The target is a bacterial DUF4242 domain-containing protein: MARIYQTRDMGMADIRAALVDHPGEADLCVRRVGSWGLADGDARWYICTNRQDAQVCVWFGSRGMAEVKICFVSDYTQAGWKTAHRLRGRFSR

The starting binder is a nanobody, numbered sequentially along its chain: QLQLVESGGGLVQAGGSMRLSCAASYNIDVFSLGWHRQAPGKQRELVAKIGTSSTEYADSVKGRFTISRDNTKNTVYLQMNSLKVEDTAVYYCAAKNLILGDEYWGQGTQVTVSS

This is the structural model for those sequences.
């Protein structure tokens, strides 16, 4: 279940990410979900407002500092990894 | 809460140039940002929008206006060239948090283009 907290402090982050505008630029396309029951796998994220509720803290910043490029999508069929990536399974643990 | 403060507006002659700045109170890396304008008696309209690197412009300003962002300075800019009297408006900076969806607006800066 991917329960995600955005941190503005890179030193507190489990994963460093960059947002990209288009799915073709992304490593992982993500569908944000409105409830915990819908958060499943790496590509369906529930965004937590409290750190204590989250499994993974993510810092979003420049592509040069990022380990992964993320594009948000509205369609479940578009959600998923675009390539083999070393971070597969890391958002949903 | 993200705060946005516009600057650089004022009076300019038609055909002239002006650069607007919008300073954000913290980093803008996760935000889509844009400029809107509202002339007296008219509806607010989108002028230009910038994602992480992609840009979009209203047809009325294409080729004359350029939006850019400097994430290291937490600032977005609007370079306005070949200004027309029709460009007279209050210009507002806007930002949308791409993760949370929250929207924020500045208080606006007046641009007046005289003939």
């Amino acid at each position: 279940m991917a329960r995600i907290y955005q941190t503005r402090d890179m030193g507190m982050a489990d994963i460093r990410a960059a947002l990209v505008d288009h799915p073709g630029e992304a490593d992982l396309c993500v569908r944000r979900v409105g409830s915990w029951g819908l958060a499943d796998g790496d590509a369906r994220w529930y965004i937590c407002t409290n750190r204590q509720d989250a499994q993974v803290c993510v810092w979003f910043g420049s592509r040069g500092m990022a380990e992964v490029k993320i594009c948000f999508v509205s369609d479940y069929t578009q959600a998923g990894w675009k390539t083999a990536h070393r971070l597969r399974g890391r958002f949903s643990r | 809460q993200l705060q946005l403060v516009e600057s650089g507006g004022g009076l300019v002659q038609a055909g002239g140039s002006m650069r607007l700045s919008c300073a954000a109170s913290y980093n803008i890396d996760v935000f889509s940002l844009g400029w809107h304008r509202q002339a007296p008696g008219k509806q607010r309209e989108l002028v230009a929008k910038i994602g992480t690197s992609s840009t979009e412009y209203a047809d009325s300003v294409k080729g004359r206006f350029t939006i850019s962002r400097d994430n290291t300075k937490n600032t977005v800019y609007l370079q306005m060239n070949s200004l027309k009297v029709e460009d007279t408006a209050v210009y507002y900076c806007a930002a949308k948090n791409l993760i949370l969806g929250d929207e924020y607006w500045g208080q606006g800066t007046q641009v007046t283009v005289s003939s």

None of these binders has been made or tested, so every structure and every effect on binding is a prediction.

## Phenylalanine at 100

With the starting binder as the reference, what does phenylalanine in place of Leu100 do?

The design ranks about the same, and leucine stays. Either side chain at this CDR3 position rests against the target's Ile47. The larger ring finds no additional partner, which may be why it adds nothing.

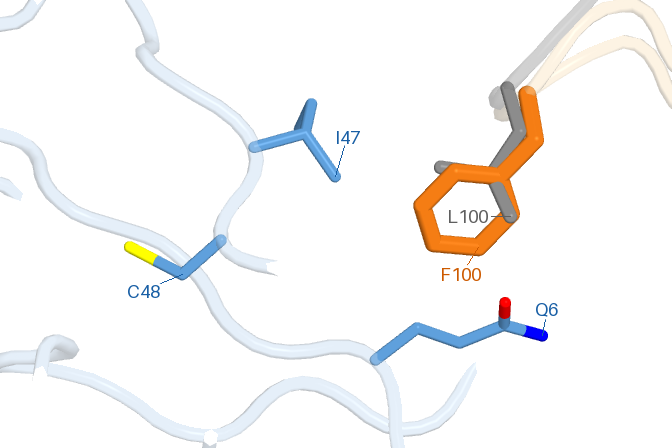
Phenylalanine (orange) in place of Leu100 (gray), with the target's Gln6, Ile47 and Cys48 in blue. Each close-up shows one of several predicted models, with close polar atoms joined by dashes; only those that persist from model to model count as bonds in the text.

## Tyrosine at 54

How does the binder fare with tyrosine in place of Ser54?

It ranks lower, so serine is kept. Ser54, in CDR2, hydrogen-bonds to the target's Asp21 through both backbone and side chain. The tyrosine design cannot be placed reliably on the target, leaving its contacts unknown, but a bulky ring may fit poorly where a small hydroxyl group serves.

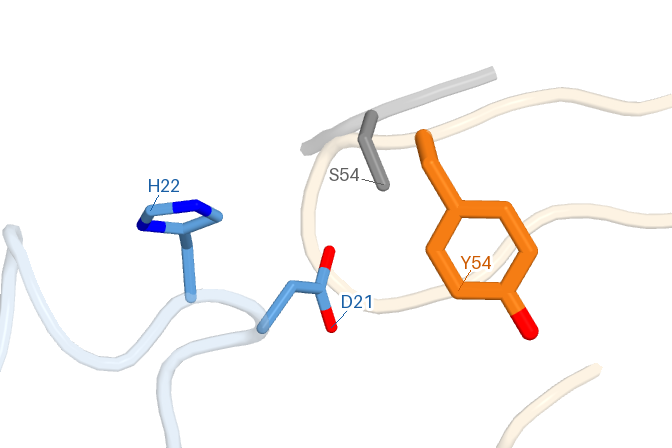
Tyrosine in place of Ser54, with the target's Asp21 and His22.

## Phenylalanine at 29

What follows from phenylalanine in place of Asp29, in the binder's CDR1?

This design ranks higher and becomes the reference. Aspartate touches only the target's Gly61, whereas phenylalanine lies across Gly61 and Ser62. Glycine leaves the backbone of a loop accessible, and a flat ring probably covers that surface better than a short, charged side chain.

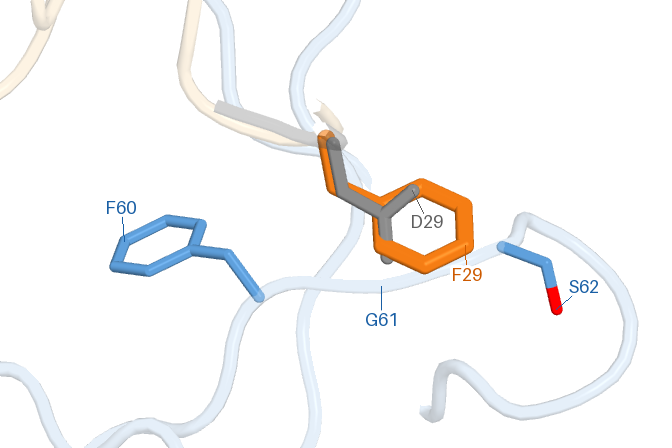
Phenylalanine in place of Asp29, with the target's Phe60, Gly61 and Ser62.

## Leucine at 99

Does leucine in place of Ile99, in the binder's CDR3, make a difference?

The design ranks far higher, and the swap is carried forward. Both isomers sit against the target's Ile47, Phe60 and Phe72. Leucine trades contact with the target's Leu19 for Gln6 and makes a backbone hydrogen bond to its Arg32, while the binder's Leu98 now reaches Phe72 too.

Isoleucine also shows the Gln6 and Arg32 contacts in the starting complex, so they hardly explain the gain. Moving the branch one carbon away from the backbone may simply suit this hydrophobic patch better.

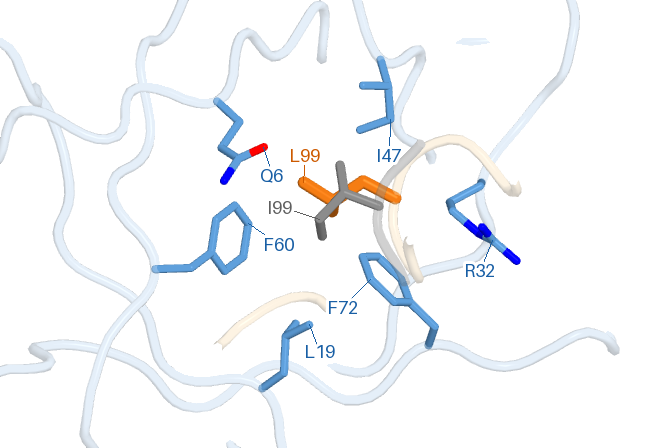
Leucine in place of Ile99, with the target's Gln6, Leu19, Arg32, Ile47, Phe60 and Phe72.

## Tryptophan at 26

Where does a design with tryptophan in place of Tyr26 rank?

Far lower than the reference, which keeps tyrosine. Tyr26, in CDR1, leans on the target's Arg8, but tryptophan makes no lasting contact with the target. Elsewhere, the binder's Phe29 and Leu98 lose their contacts with the target's Phe60 and Phe72, respectively. This suggests that the larger ring unsettles the fit well beyond its own site.

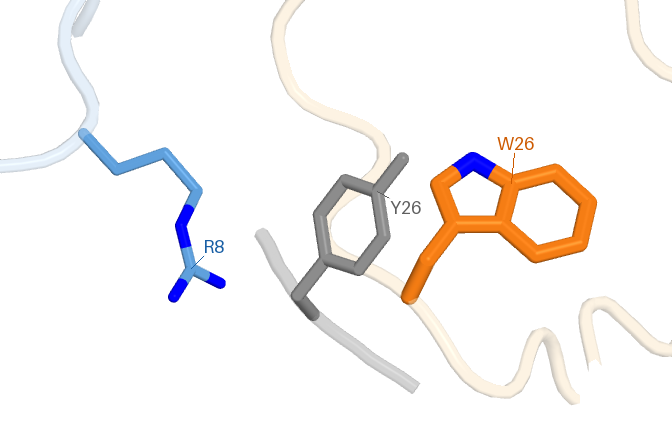
Tryptophan in place of Tyr26, with the target's Arg8.

## Asparagine at 30

What happens with asparagine in place of the binder's Val30?

The result ranks far lower, and valine remains. From CDR1, valine touches the target's Gln6, Leu19 and Phe60. Asparagine keeps Phe60 and hydrogen-bonds to Gln6, but loses Leu19. An amide must shed water to sit beside hydrophobic residues, and the new bond probably cannot repay both that cost and the lost packing.

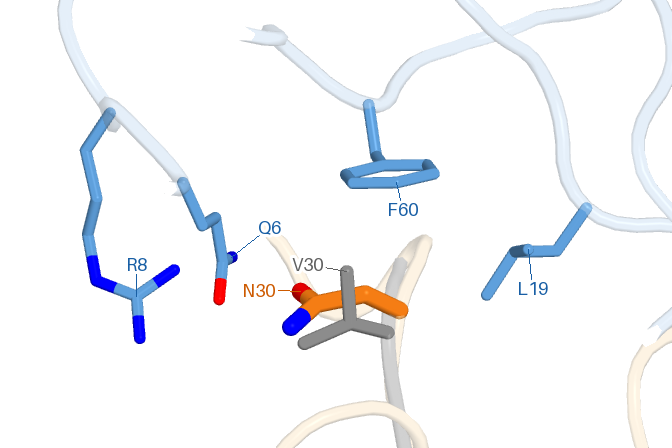
Asparagine in place of Val30, with the target's Gln6, Arg8, Leu19 and Phe60.

## Glutamine at 52

How does glutamine in place of Thr52, in the binder's CDR2, compare?

It ranks higher, giving a new reference. Threonine lies against the target's Leu19 and Asp21, and its hydroxyl bonds to the side chain and backbone of Asp21. Glutamine gives up the hydroxyl's bonds but keeps the packing and its own backbone bond to Asp21, and it also reaches the target's Val20. The wider contact of a longer, flexible side chain appears to outweigh the loss.

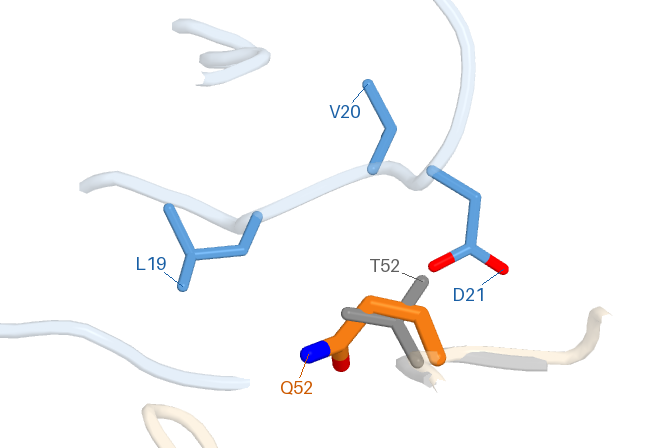
Glutamine in place of Thr52, with the target's Leu19, Val20 and Asp21.

## Tryptophan at 53

Next door in CDR2, what is the effect of tryptophan in place of Ser53?

The design ranks lower and is set aside. Serine bonds to the target's Asp21 through backbone and hydroxyl. Tryptophan keeps the backbone bond, spreads over the target's Asp21, His22 and Glu25, and hydrogen-bonds to Glu25. The added contacts do not explain the drop, though covering acidic residues with a large ring may cost more than it returns.

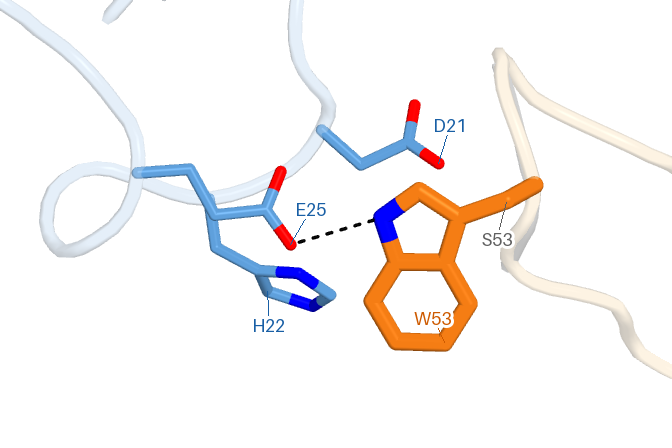
Tryptophan in place of Ser53, with the target's Asp21, His22 and Glu25.

## Histidine at 99

What does histidine in place of Leu99 do to the binder's standing?

This swap ranks far lower, so leucine holds its place in CDR3. Leucine nestles among the target's Gln6, Ile47, Phe60 and Phe72, while the histidine design yields no trustworthy arrangement to inspect. A polar, planar ring is plausibly a poor match for this largely hydrophobic surface.

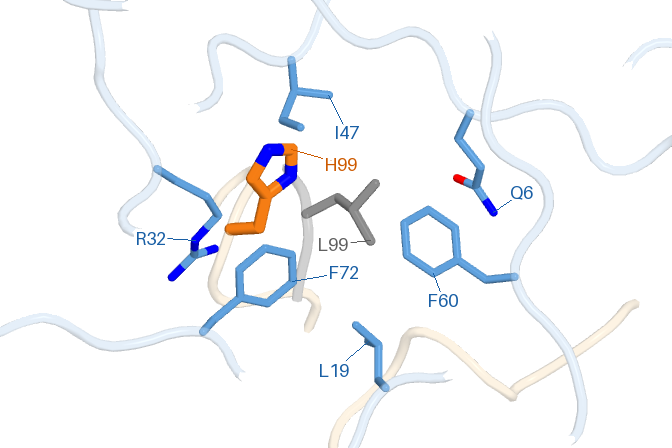
Histidine in place of Leu99, laid onto the earlier design's pose, with the target's Gln6, Leu19, Arg32, Ile47, Phe60 and Phe72.

## Threonine at 30

How does the design respond to threonine in place of Val30?

Its rank is essentially unchanged, and the reference keeps valine. Threonine loses contact with the target's Gln6 but, unlike asparagine, holds both Leu19 and Phe60. It has nearly the shape of valine, which suggests that a compact, branched side chain matters more here than a wholly nonpolar one.

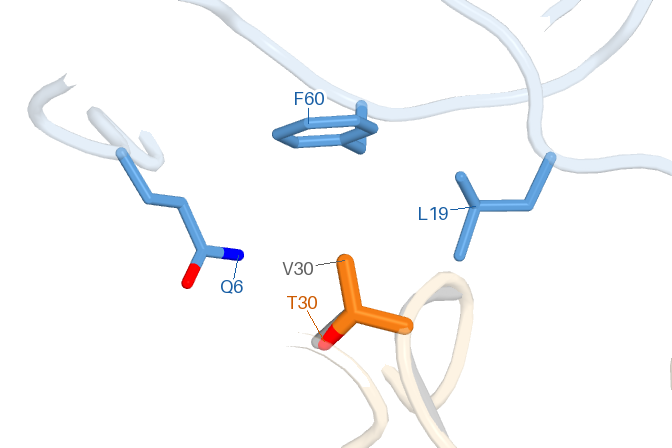
Threonine in place of Val30, with the target's Gln6, Leu19 and Phe60.

## Tyrosine at 98

What comes of tyrosine in place of Leu98, in the binder's CDR3?

The two designs rank about level, so leucine stays. Each residue touches the target's Leu19 and Phe72 and makes a backbone hydrogen bond to its Arg32. There seems to be room for a ring, but nothing extra for it to reach.

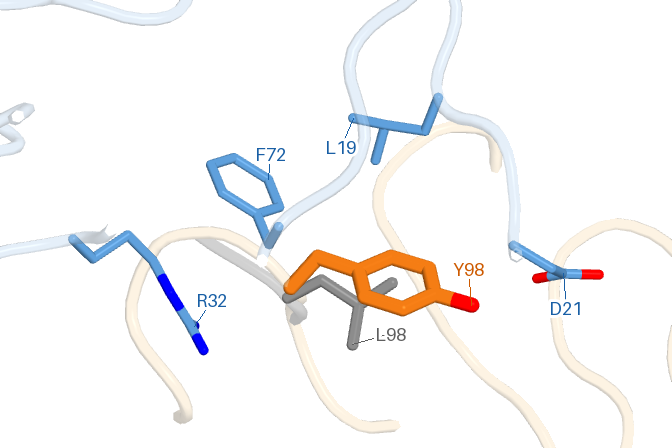
Tyrosine in place of Leu98, with the target's Leu19, Asp21, Arg32 and Phe72.

## Tyrosine at 52

Where does tyrosine in place of Gln52 put the design?

It ranks far lower, and glutamine is retained. Tyrosine preserves the contact with the target's Leu19 and the backbone bond to Asp21, but loses glutamine's packing against Val20 and Asp21. A rigid ring probably cannot follow this target loop as closely as a slender side chain can.

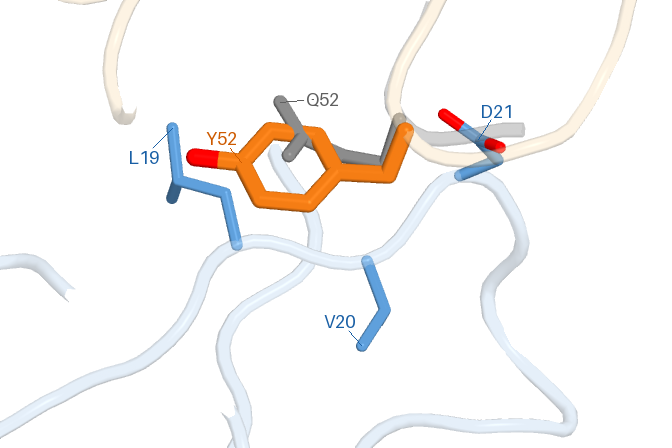
Tyrosine in place of Gln52, with the target's Leu19, Val20 and Asp21.

## Leucine at 29

How does the binder do with leucine in place of Phe29?

The design ranks far lower, leaving the reference as it is. Phenylalanine here spans the target's Phe60, Gly61 and Ser62, whereas leucine meets only Gly61, as the original aspartate does. Hydrophobicity alone therefore seems insufficient, and the ring's broad face is the likelier asset.

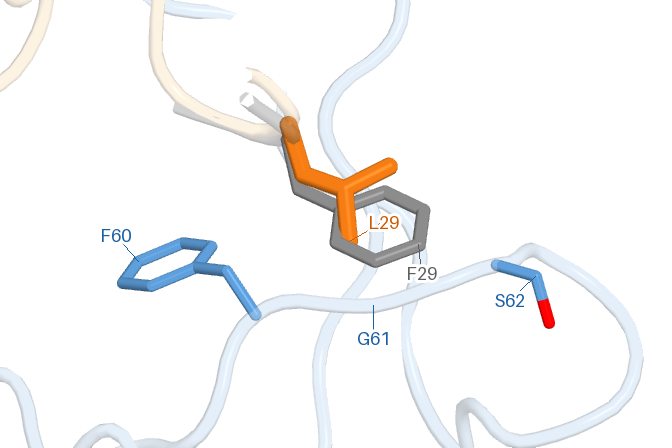
Leucine in place of Phe29, with the target's Phe60, Gly61 and Ser62.

## Glutamate at 26

What changes with glutamate in place of the binder's Tyr26?

The rank scarcely moves, and tyrosine is kept. Tyrosine lies against the target's Arg8, while glutamate forms a salt bridge with it. Arginine offers both a flat surface and a positive charge, and engaging either appears to be worth about the same here.

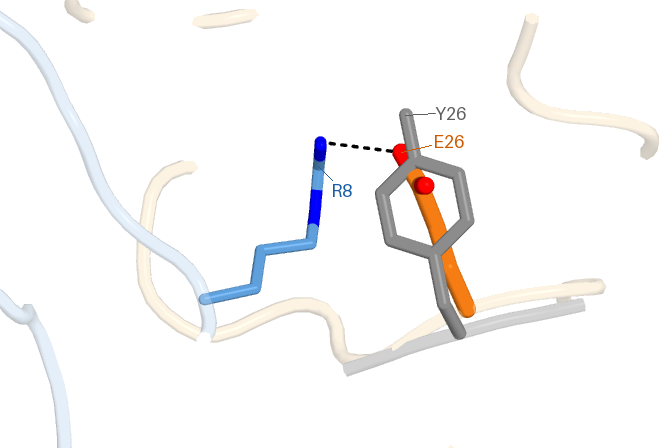
Glutamate in place of Tyr26, with the target's Arg8.

## Lysine at 53

How does lysine in place of Ser53 compare with the reference?

It ranks about equally, so serine remains. Lysine keeps the backbone bond to the target's Asp21, loses the hydroxyl's bond, and brings its positive charge near the target's Arg63. Neither apparent drawback shows in the outcome, perhaps because the backbone bond matters most and water screens the like charges.

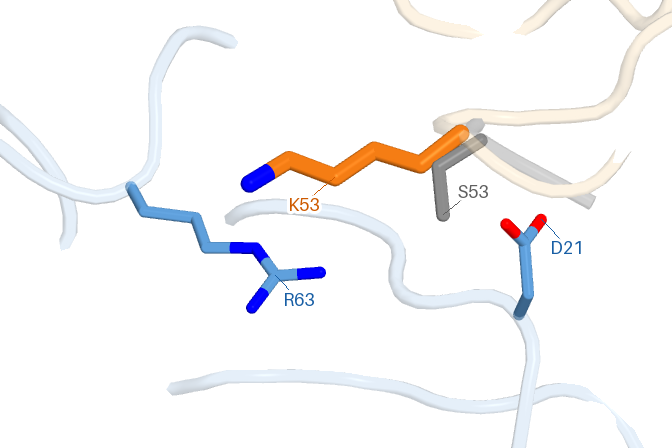
Lysine in place of Ser53, with the target's Asp21 and Arg63.

## Tyrosine at 29

What is the result of tyrosine in place of the binder's Phe29?

The design ranks alongside the reference, which keeps phenylalanine. Both rings cover the target's Phe60, Gly61 and Ser62. Set beside aspartate and leucine, this supports the idea that the aromatic face does the work, with the hydroxyl making little difference.

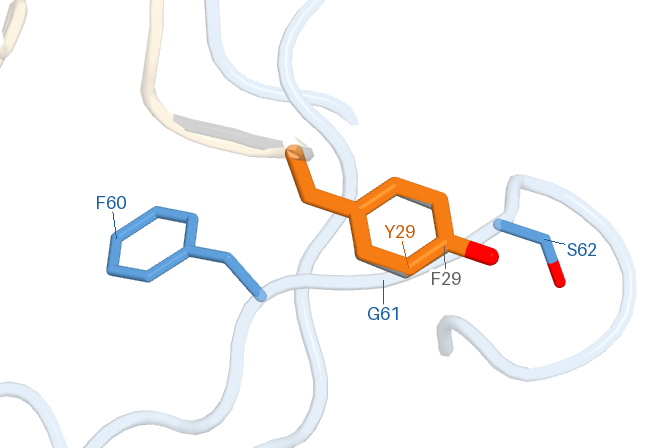
Tyrosine in place of Phe29, with the target's Phe60, Gly61 and Ser62.

## Threonine at 54

Does threonine in place of the binder's Ser54 alter the ranking?

Not appreciably, and serine stays. Threonine retains serine's packing against the target's Asp21 and its backbone and side-chain bonds there. It adds a hydrogen bond to the target's His22 with no evident benefit, possibly because that bond only replaces one to water.

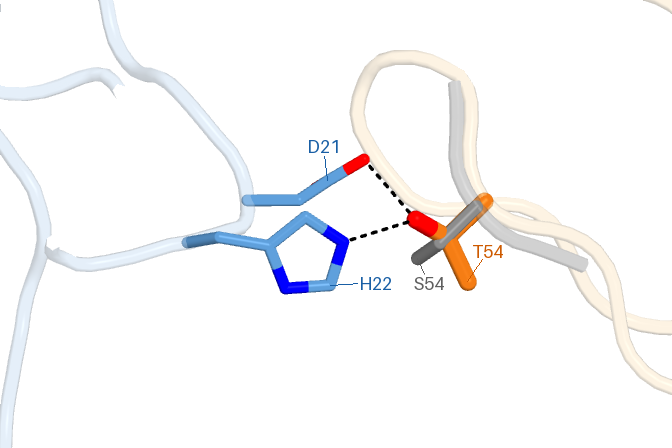
Threonine in place of Ser54, with the target's Asp21 and His22.

## What the target wants

The best design overall has phenylalanine in place of Asp29, glutamine in place of Thr52 and leucine in place of Ile99. It ranks far higher than the starting binder, and its interface is predicted with confidence.

Its sequence is: QLQLVESGGGLVQAGGSMRLSCAASYNIFVFSLGWHRQAPGKQRELVAKIGQSSTEYADSVKGRFTISRDNTKNTVYLQMNSLKVEDTAVYYCAAKNLLLGDEYWGQGTQVTVSS

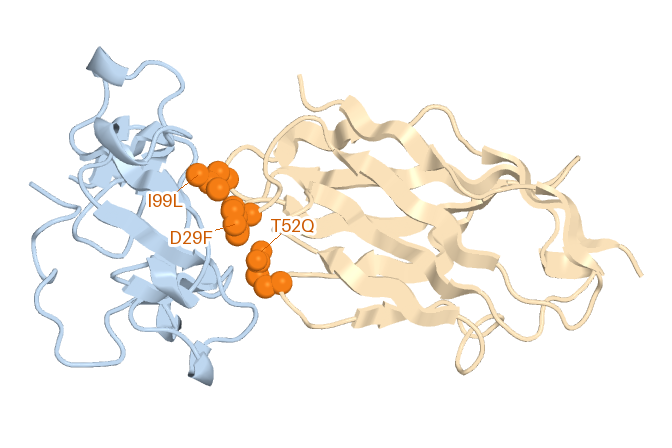
The whole final complex, with the target pale blue, the binder pale orange and the side chains that differ from the start as orange spheres.

The predictions favor a binder whose CDR3 covers the hydrophobic patch formed by the target's Leu19, Ile47, Phe60 and Phe72. Binder position 99 is demanding, with leucine far ahead of both isoleucine and histidine. Its neighbors are more tolerant: leucine or tyrosine serves at 98, and leucine or phenylalanine at 100.

In CDR1, they favor phenylalanine or tyrosine at 29, lying across the target's Phe60 to Ser62, and a compact valine or threonine at 30, against its Leu19 and Phe60. Position 26 can engage the target's Arg8 with either tyrosine or glutamate. Aspartate or leucine at 29, asparagine at 30 and tryptophan at 26 are best avoided.

In CDR2, the favored designs hold the target's Asp21 through backbone hydrogen bonds, with glutamine at 52 reaching along the target's loop, serine or lysine at 53, and serine or threonine at 54. The large aromatic residue tried at each of these positions ranks lower, even where it adds contacts, so the predictions favor keeping such rings out of this stretch of the binder.